The target is a Fic family protein from the Rhizobium/Agrobacterium group. Its binding site combines a face built from helices with neighbouring strands and loops.

Target sequence: MMADVYRSWYRPLRHEGLFHWHSMLMAGNRYIETVGAYRTHEDAMQIVSGRLDKPTIHFEAPPSRQVTDEMETFIAWFNQSGPNGQTSLQALTRAAVGHLYFESIHPFEDGNGRIGRALAEKSRRKT

Starting sequence of the 87-residue minibinder: MIRIPIYSGGKRLGVLVIEEDEDGHLTATVELADEEDDKLSDSAKAELDSIASLVKELVEAINANVEDGDEDEFLELFEKSFVWVRR

This is the structural model for those sequences.
């Protein structure tokens, strides 16, 4: 049995675990300033559409100074759903909304999509 | 139940609450900050409604794709459909 392969899926999610994943994913990326930590820049993170000079704003993530607090709430929710491991239709639904919730906070400068996908995989895993 | 924070101009306006109903479908409701914060302008309320509508559309898309059991395609479509911009 590959016990080491399965250990991470049942451990509680922590800020440090997310930082480790981000460091691994961003290895060699020279275009971002913050690796292995939540974003710290002062710019807003927004979903927009329309013209580049006057976009329509559809959604705004928390400002960087609020990311840690919002991630604490997300992590508590993620861990409260537990590592029951049983795959079901509701378990798949929980994985999808967990991805949405993580993306709505958008805590990293880049790589949020890939980390969100890894979290969805972690919530679905069964052993 | 999850509580997605809603922000505008760096200010937390409330939460979008997402829950499962008895059929396993997701529903979304907006909970604004309490009566103390009901002084939002009509323009700010309209912006909040636009944000809530976008997230409700995303929830409906999740419902459709999770029922098909095609999570990987949903995740790729979700990421491709919405472009995050640093402003």
């Amino acid at each position: 049995m590959m016990a080491d392969v399965y250990r991470s899926w049942y451990r509680p999610l922590r800020h440090e675990g997310l930082f480790h994943w981000h460091s691994m994913l961003m290895a060699g990326n020279r275009y971002i300033e913050t690796v292995g930590a939540y974003r710290t820049h002062e710019d807003a993170m927004q979903i927009v559409s329309g013209r580049l000079d006057k976009p329509t704003i559809h959604f705004e993530a928390p400002p960087s100074r609020q990311v840690t607090d919002e991630m604490e709430t997300f992590i508590a929710w993620f861990n409260q759903s537990g590592p029951n491991g049983q795959t079901s239709l509701q378990a798949l639904t929980r994985a999808a909304v967990g991805h949405l919730y993580f993306e709505s906070i958008h805590p990293f400068e880049d790589g949020n999509g890939r980390i969100g996908r890894a979290l969805a995989e972690k919530s679905r895993r069964k052993t | 139940m999850i509580r997605i924070p809603i922000y505008s101009g760096g200010k937390r306006l409330g939460v979008l609450v997402i829950e499962e109903d008895e059929d396993g479908h997701l529903t979304a409701t907006v909970e604004l900050a309490d009566e103390e914060d009901d002084k939002l302008s009509d323009s700010a309320k309209a912006e909040l409604d636009s944000i809530a509508s976008l997230v409700k559309e995303l929830v409906e898309a999740i419902n459709a794709n999770v029922e098909d059991g095609d999570e990987d395609e949903f995740l790729e479509l979700f990421e491709k459909s919405f472009v995050w911009v640093r402003r």

Every structure and outcome here is a computed estimate, presumably reasonable but not measured.

At the start, the binder's first strand lies against target Glu70, Trp77 and Tyr101. Its two helices cover target His58, Phe59 and the helical stretch from Leu92 to Glu103, while its tail runs along target Ala44 to Val48. Each variant is made from, and compared with, the best design so far, called the working design.

Are G24A and E71Q together a favourable change for binding? They are predicted to be neutral, so the working design stays. Binder position 24, in the third strand, has no lasting contact with the target either way. In the second helix, Glu71 forms a salt bridge with target Arg124, whereas the uncharged Gln71 only grazes Arg124 and Leu92. This suggests that the bridge is dispensable.

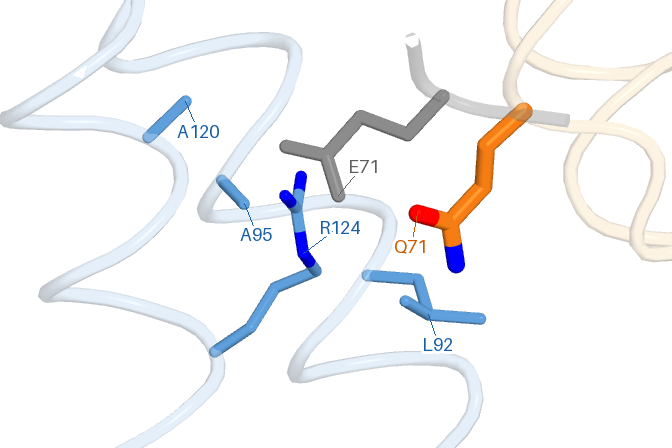
E71Q is shown near target Leu92 and Arg124, with the old side chain gray, the new one orange and target residues blue. These views use one predicted model apiece and draw its polar contacts as dashes; the text counts only contacts that most of the models share.

How does the V55I variant compare with the working design in affinity? It is predicted to outperform it, and is carried forward. Val55, in the binder's first helix, scarcely reaches target Phe59, while isoleucine, larger by one carbon, rests against the ring. The gain probably comes from filling a small hydrophobic gap.

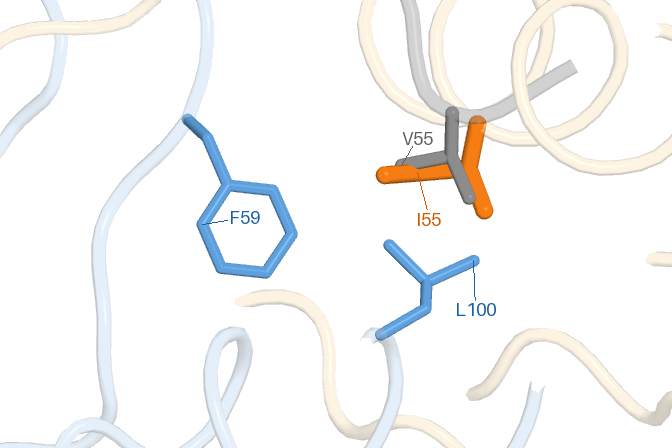
V55I is shown beside target Phe59 and Leu100.

Would you expect L54K to loosen the binder's hold? No, the modelled hold is essentially unchanged, and leucine stays. Leu54, in the first helix, leans on target His58, and lysine keeps that contact while adding a hydrogen bond to it. Elsewhere, binder Tyr7 loses target Gln66 and binder Gly10 loses its hydrogen bond to target Arg65, which may cancel any benefit.

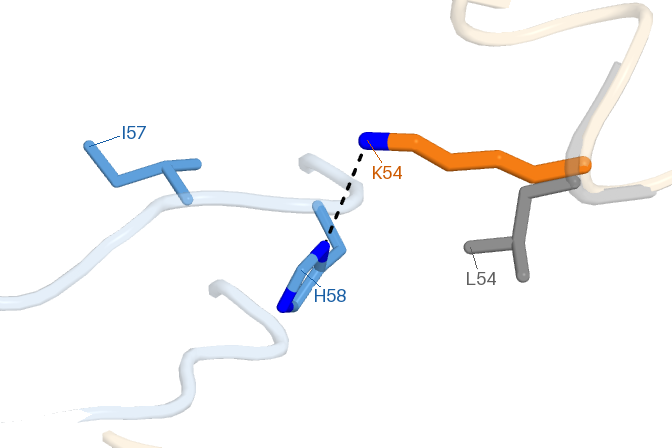
L54K is shown beside target Ile57 and His58.

Is D72Q good or bad news for binding? The prediction is bad news, and the mutation is dropped. Asp72, in the binder's second helix, forms a salt bridge with target Arg124, but glutamine merely brushes Arg124 and Glu121. A negative charge seems to matter more here than at position 71.

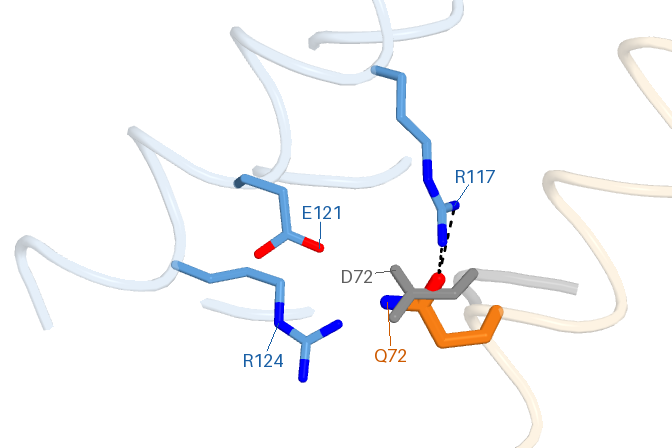
D72Q is shown with target Arg117, Glu121 and Arg124.

Would V85R tighten or loosen the grip on the target? Neither, according to the prediction, so valine remains. Both residues at this tail position touch target Val48 and share a backbone hydrogen bond with target Gln46, a bond that needs no particular side chain. A new contact between binder Arg87 and target Pro55 brings no evident benefit.

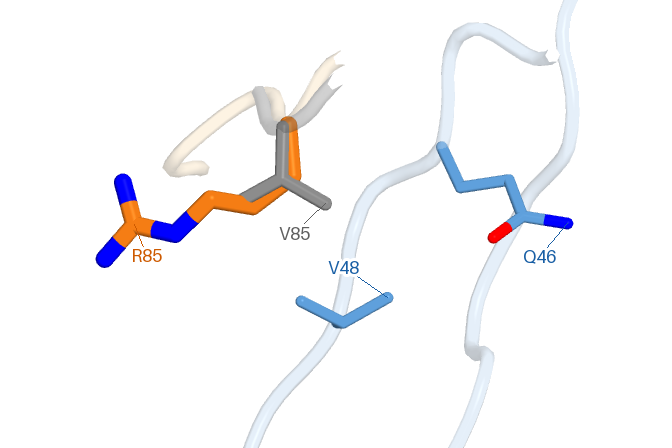
V85R is shown beside target Gln46 and Val48.

Could you say whether F82W is a favourable change? It is computed to be neither helpful nor harmful, and is not kept. Phe82, in the binder's tail, sits against target Ile47, and the larger tryptophan also reaches target Phe59 and Leu100. Touching more of the target does not necessarily improve a design.

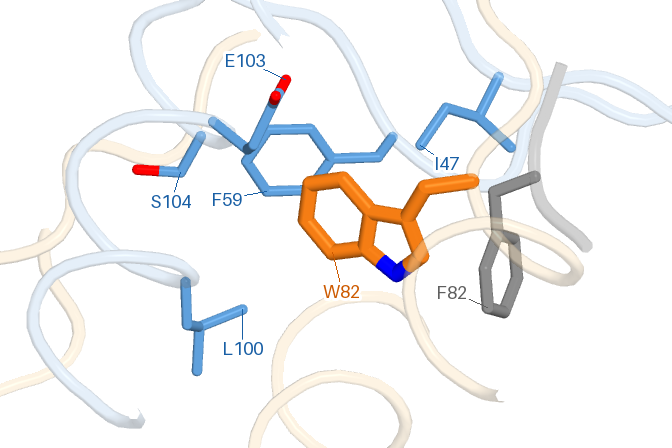
F82W is shown among target Ile47, Phe59 and Leu100.

How does the affinity of the S8H variant compare? It closely matches the working design in the prediction, so serine stays. Ser8, in the first strand, skims target Glu60, and histidine only skims Glu60 and Ile57. Binder Glu47 gains contacts with target Phe59 and Glu60, though it nears the latter's like charge, while binder Ile18, Leu54 and Ile55 lose their packing. These shifts may balance out.

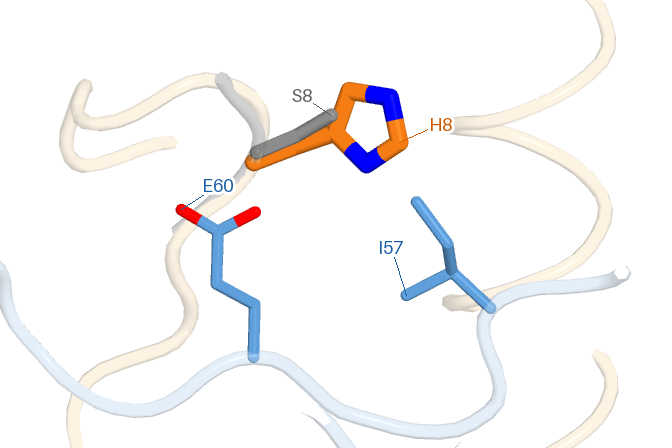
S8H is shown near target Ile57 and Glu60.

Would you expect E71L with L75Q to loosen the hold? No, the pair is predicted to tighten it, and both mutations enter the working design. In the second helix, Leu71 gives up the salt bridge to target Arg124, keeps contact with target Leu92 and adds Ala96. Leu75 lies against target Ala96 and His99, whereas Gln75 only grazes His99.

Packing shifts elsewhere too: binder Leu54 moves from target His58 to Ile47, and binder Phe78 and Phe82 gain target His99 and Leu100, respectively. Leucine plausibly suits the nonpolar patch at Leu92 and Ala96 better than glutamate does, but neither mutation is tested alone.

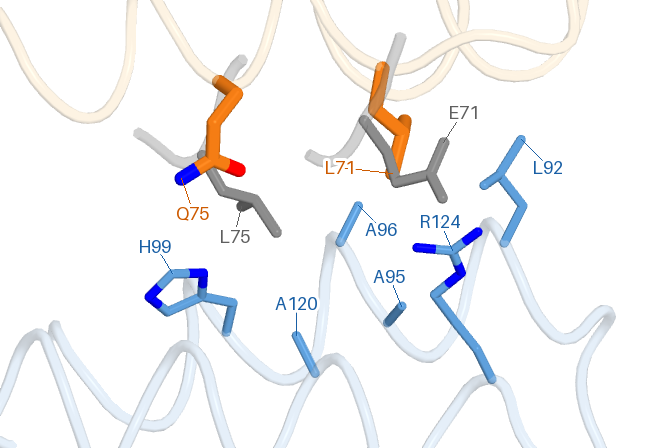
E71L and L75Q are shown with target Leu92, Ala96, His99 and Arg124.

Is the combination of D70V, F74R, F78L and W84D good or bad news? It is very bad news, with far weaker predicted binding, and is discarded. Binder position 70 loses a faint touch on target Leu92, and position 74 loses its packing against target Ala96. Phe78 covers target His99, Leu100 and Glu103, while Leu78 just brushes Ala96.

In the tail, Trp84 spans target Met45, Gln46, Ile47, Phe59, Ala61 and His106, of which aspartate retains only His106. Stripping aromatic rings from these largely nonpolar surfaces is the likely cause, although the cost cannot be divided among the mutations.

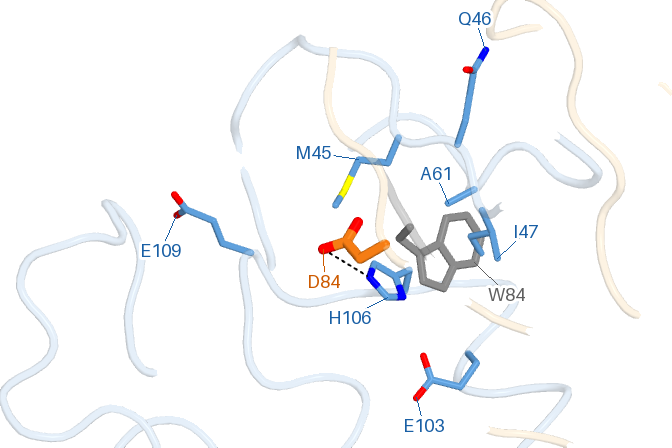
W84D is shown among target Met45, Gln46, Ile47, Ala61 and His106.

Would V85R tighten or loosen the grip now that the binder carries Leu71 and Gln75? Likely neither, as predicted binding is about the same, and valine is retained. Arginine again preserves the backbone bond to target Gln46 and the contact with Val48, presumably using the nonpolar stem of its side chain.

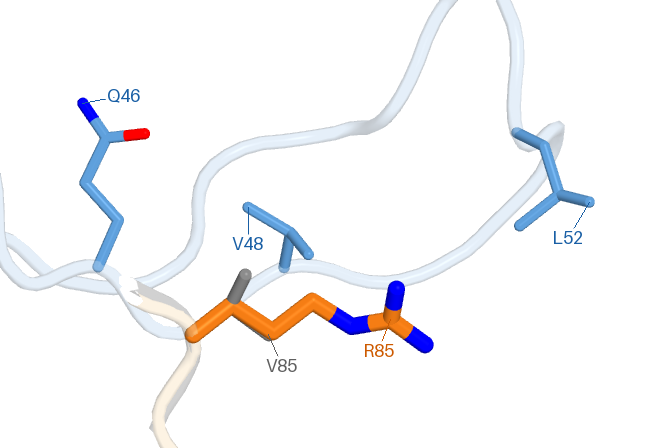
V85R is shown with target Gln46, Val48 and Leu52.

Is E79W a favourable change for binding? No, it is predicted to be unfavourable, and is rejected. Glu79, in the second helix, only lightly touches target Arg117, whereas tryptophan settles on target His99, Leu100 and Glu103. However, binder Phe78 loses His99 and Glu103, and binder Phe74 loses target Ala96. The new ring appears to compete for surface that its neighbours already cover.

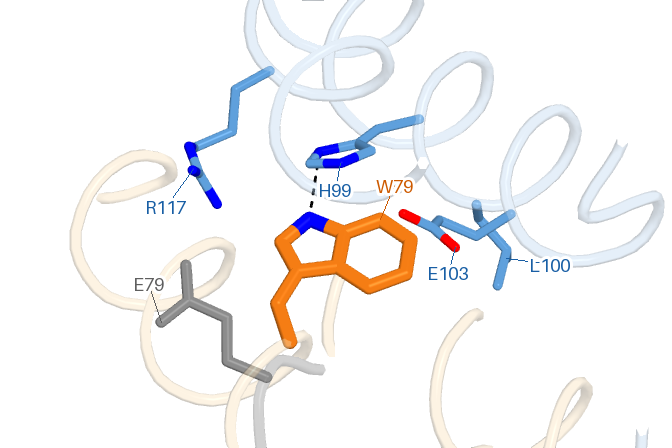
E79W is shown with target His99, Leu100, Glu103 and Arg117.

How does a variant with I2A, I51T, F82M and R87V compare in affinity? It is predicted to outperform the working design, and replaces it. In the first helix, Ile51 hardly meets target His58 and Phe59, while Thr51 hydrogen bonds to the His58 backbone and nestles against Phe59. In the first strand, Ala2 keeps target Trp77 and Tyr101 but lets go of Val97.

In the tail, Met82 keeps target Ile47 and Glu103 but loses Leu100. Val87 preserves the backbone bond to target Ala44 and trades a hydrogen bond with Gln46 for packing. The closer fit at position 51 is a tempting explanation, but the gain belongs to the set as a whole.

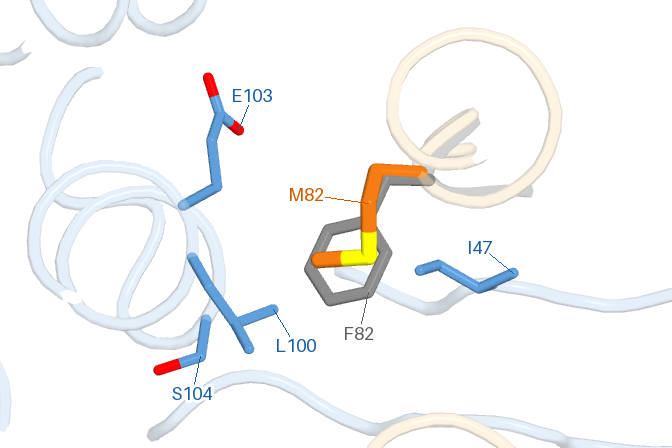
F82M is shown among target Ile47, Leu100, Glu103 and Ser104.

Would you expect L54M with E60A to loosen the hold? No, the computed hold stays much the same, and neither is adopted. Met54 adds target Ile47 to leucine's contact with Phe59, but binder Met82 loses Ile47 and Glu103, so the packing may simply be redistributed. The binder's own position 60, in the first helix, makes no stable target contact with either side chain.

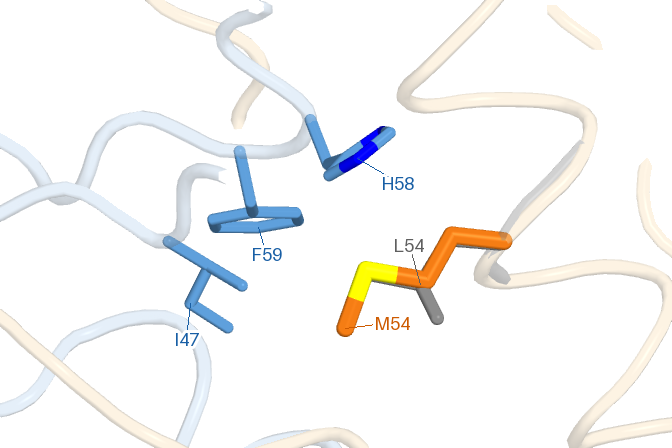
L54M is shown beside target Ile47, His58 and Phe59.

Is V85M good or bad news for binding? Neither, by the prediction, and the working design stands. Like valine, methionine lies against target Val48 and keeps the backbone bond to Gln46, so its extra length finds nothing new.

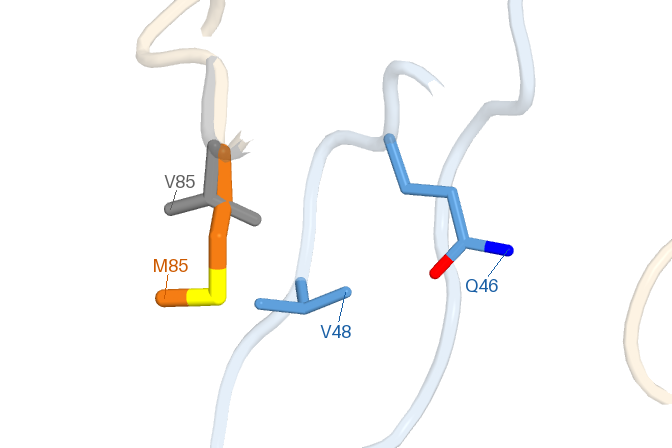
V85M is shown beside target Gln46 and Val48.

Would R3W, G10Y, W84L and V85S together tighten or loosen the grip? They are predicted to loosen it, and are set aside. Binder Trp3 keeps the backbone hydrogen bond to target Tyr101. Tyr10 exchanges the loop glycine's backbone bonds to target Glu60 and Arg65 for packing against Pro63 and Arg65.

Leu84 retains much of tryptophan's footprint but loses target Ala61 and the hydrogen bonds to Glu103 and His106. Ser85 keeps its backbone bond but no longer reaches target Val48. Any of these losses could contribute.

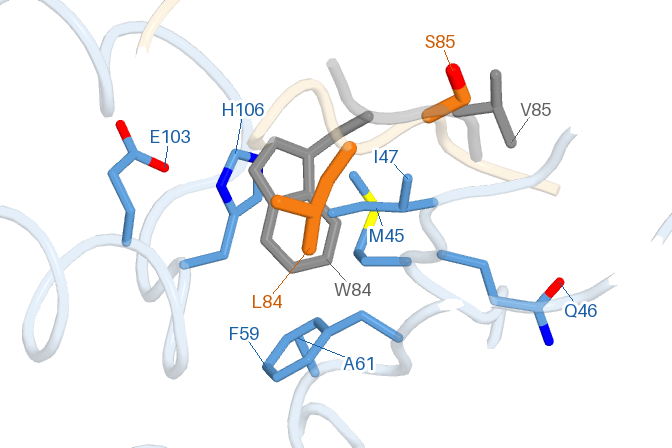
W84L and V85S are shown with target Gln46, Ile47, Ala61, Glu103 and His106.

Do I18P, T51S, E79L and R86K add up to a favourable change? No, modelled binding is weaker, and none is kept. Pro18 loses most of isoleucine's contact with target Val97 and may distort the binder's second strand, since proline lacks a backbone NH. Ser51 loses the hydrogen bonds to target His58 and only grazes Phe59.

Leu79 swaps a salt bridge with target Arg117 for contact with His99. Lys86 stays against target His41, Asp43 and Met45 but, despite its charge, lacks arginine's salt bridges to Asp43 and Glu109. The variant does not show which loss matters most.

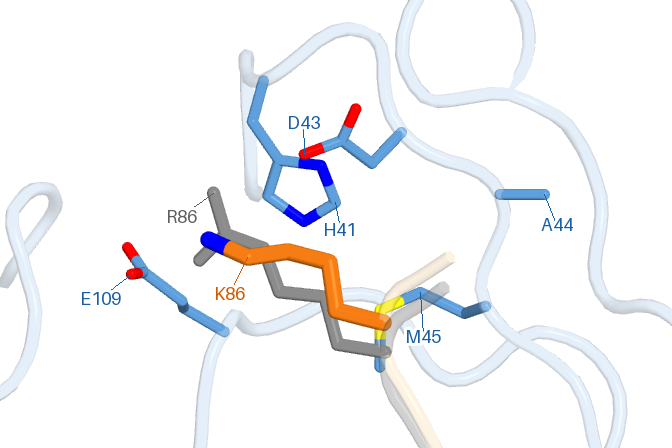
R86K is shown with target His41, Asp43, Met45 and Glu109.

How does V85R compare with a working design that now carries Met82 and Val87 nearby? The predicted affinities match closely, so valine stays. The contacts with target Gln46 and Val48 persist, and added packing between binder Val87 and target Ala44 makes no apparent difference.

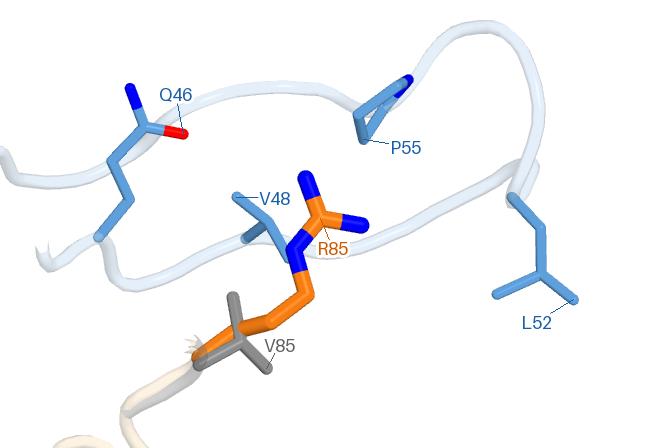
V85R is shown with target Gln46, Val48, Leu52 and Pro55.

The best design overall carries I2A, I51T, V55I, E71L, L75Q, F82M and R87V. It is predicted to bind far better than the starting design, and its interface is modelled with confidence.

Final sequence: MARIPIYSGGKRLGVLVIEEDEDGHLTATVELADEEDDKLSDSAKAELDSTASLIKELVEAINANVEDGDLDEFQELFEKSMVWVRV

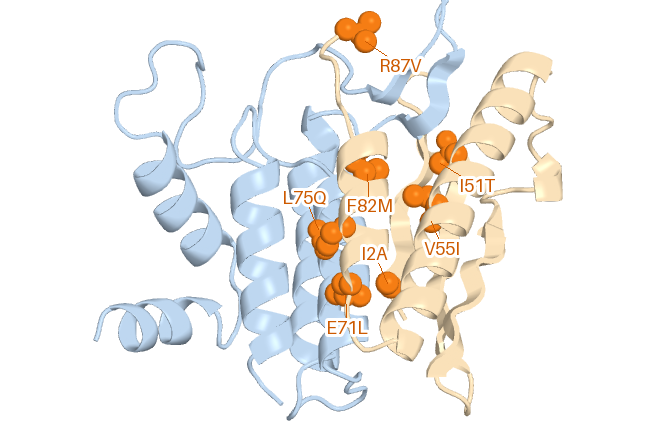
The final complex is shown with the target pale blue, the binder pale orange and the side chains that differ from the start as orange spheres.

The predictions favour a binder with closely fitted hydrophobic side chains at the centre of the site: Ile55 against target Phe59 and Leu100, Leu71 against Leu92 and Ala96, Phe74 and Phe78 along the target helix from Ala96 to Glu103, and Trp84 in the pocket around Ile47 and His106. Of these, only Ile55 is tested alone.

Around that centre, they favour polar partners: Thr51 at the backbone of target His58, Gln75 at His99, acidic side chains at binder positions 72 and 79 facing target Arg124 and Arg117, and Arg86 facing Asp43 and Glu109. The evidence for positions 51, 75 and 86 likewise comes from combined mutations. Backbone hydrogen bonds from Gly10 and the tail appear worth preserving, while binder positions 54, 82 and 85 tolerate several side chains with some nonpolar bulk.

The predictions argue against stripping out the binder's aromatic residues, neutralising Asp72, or crowding Phe78 with a bulky residue at position 79. Added bulk seems to help where it fills a gap, and to offer little where a neighbour already covers the surface.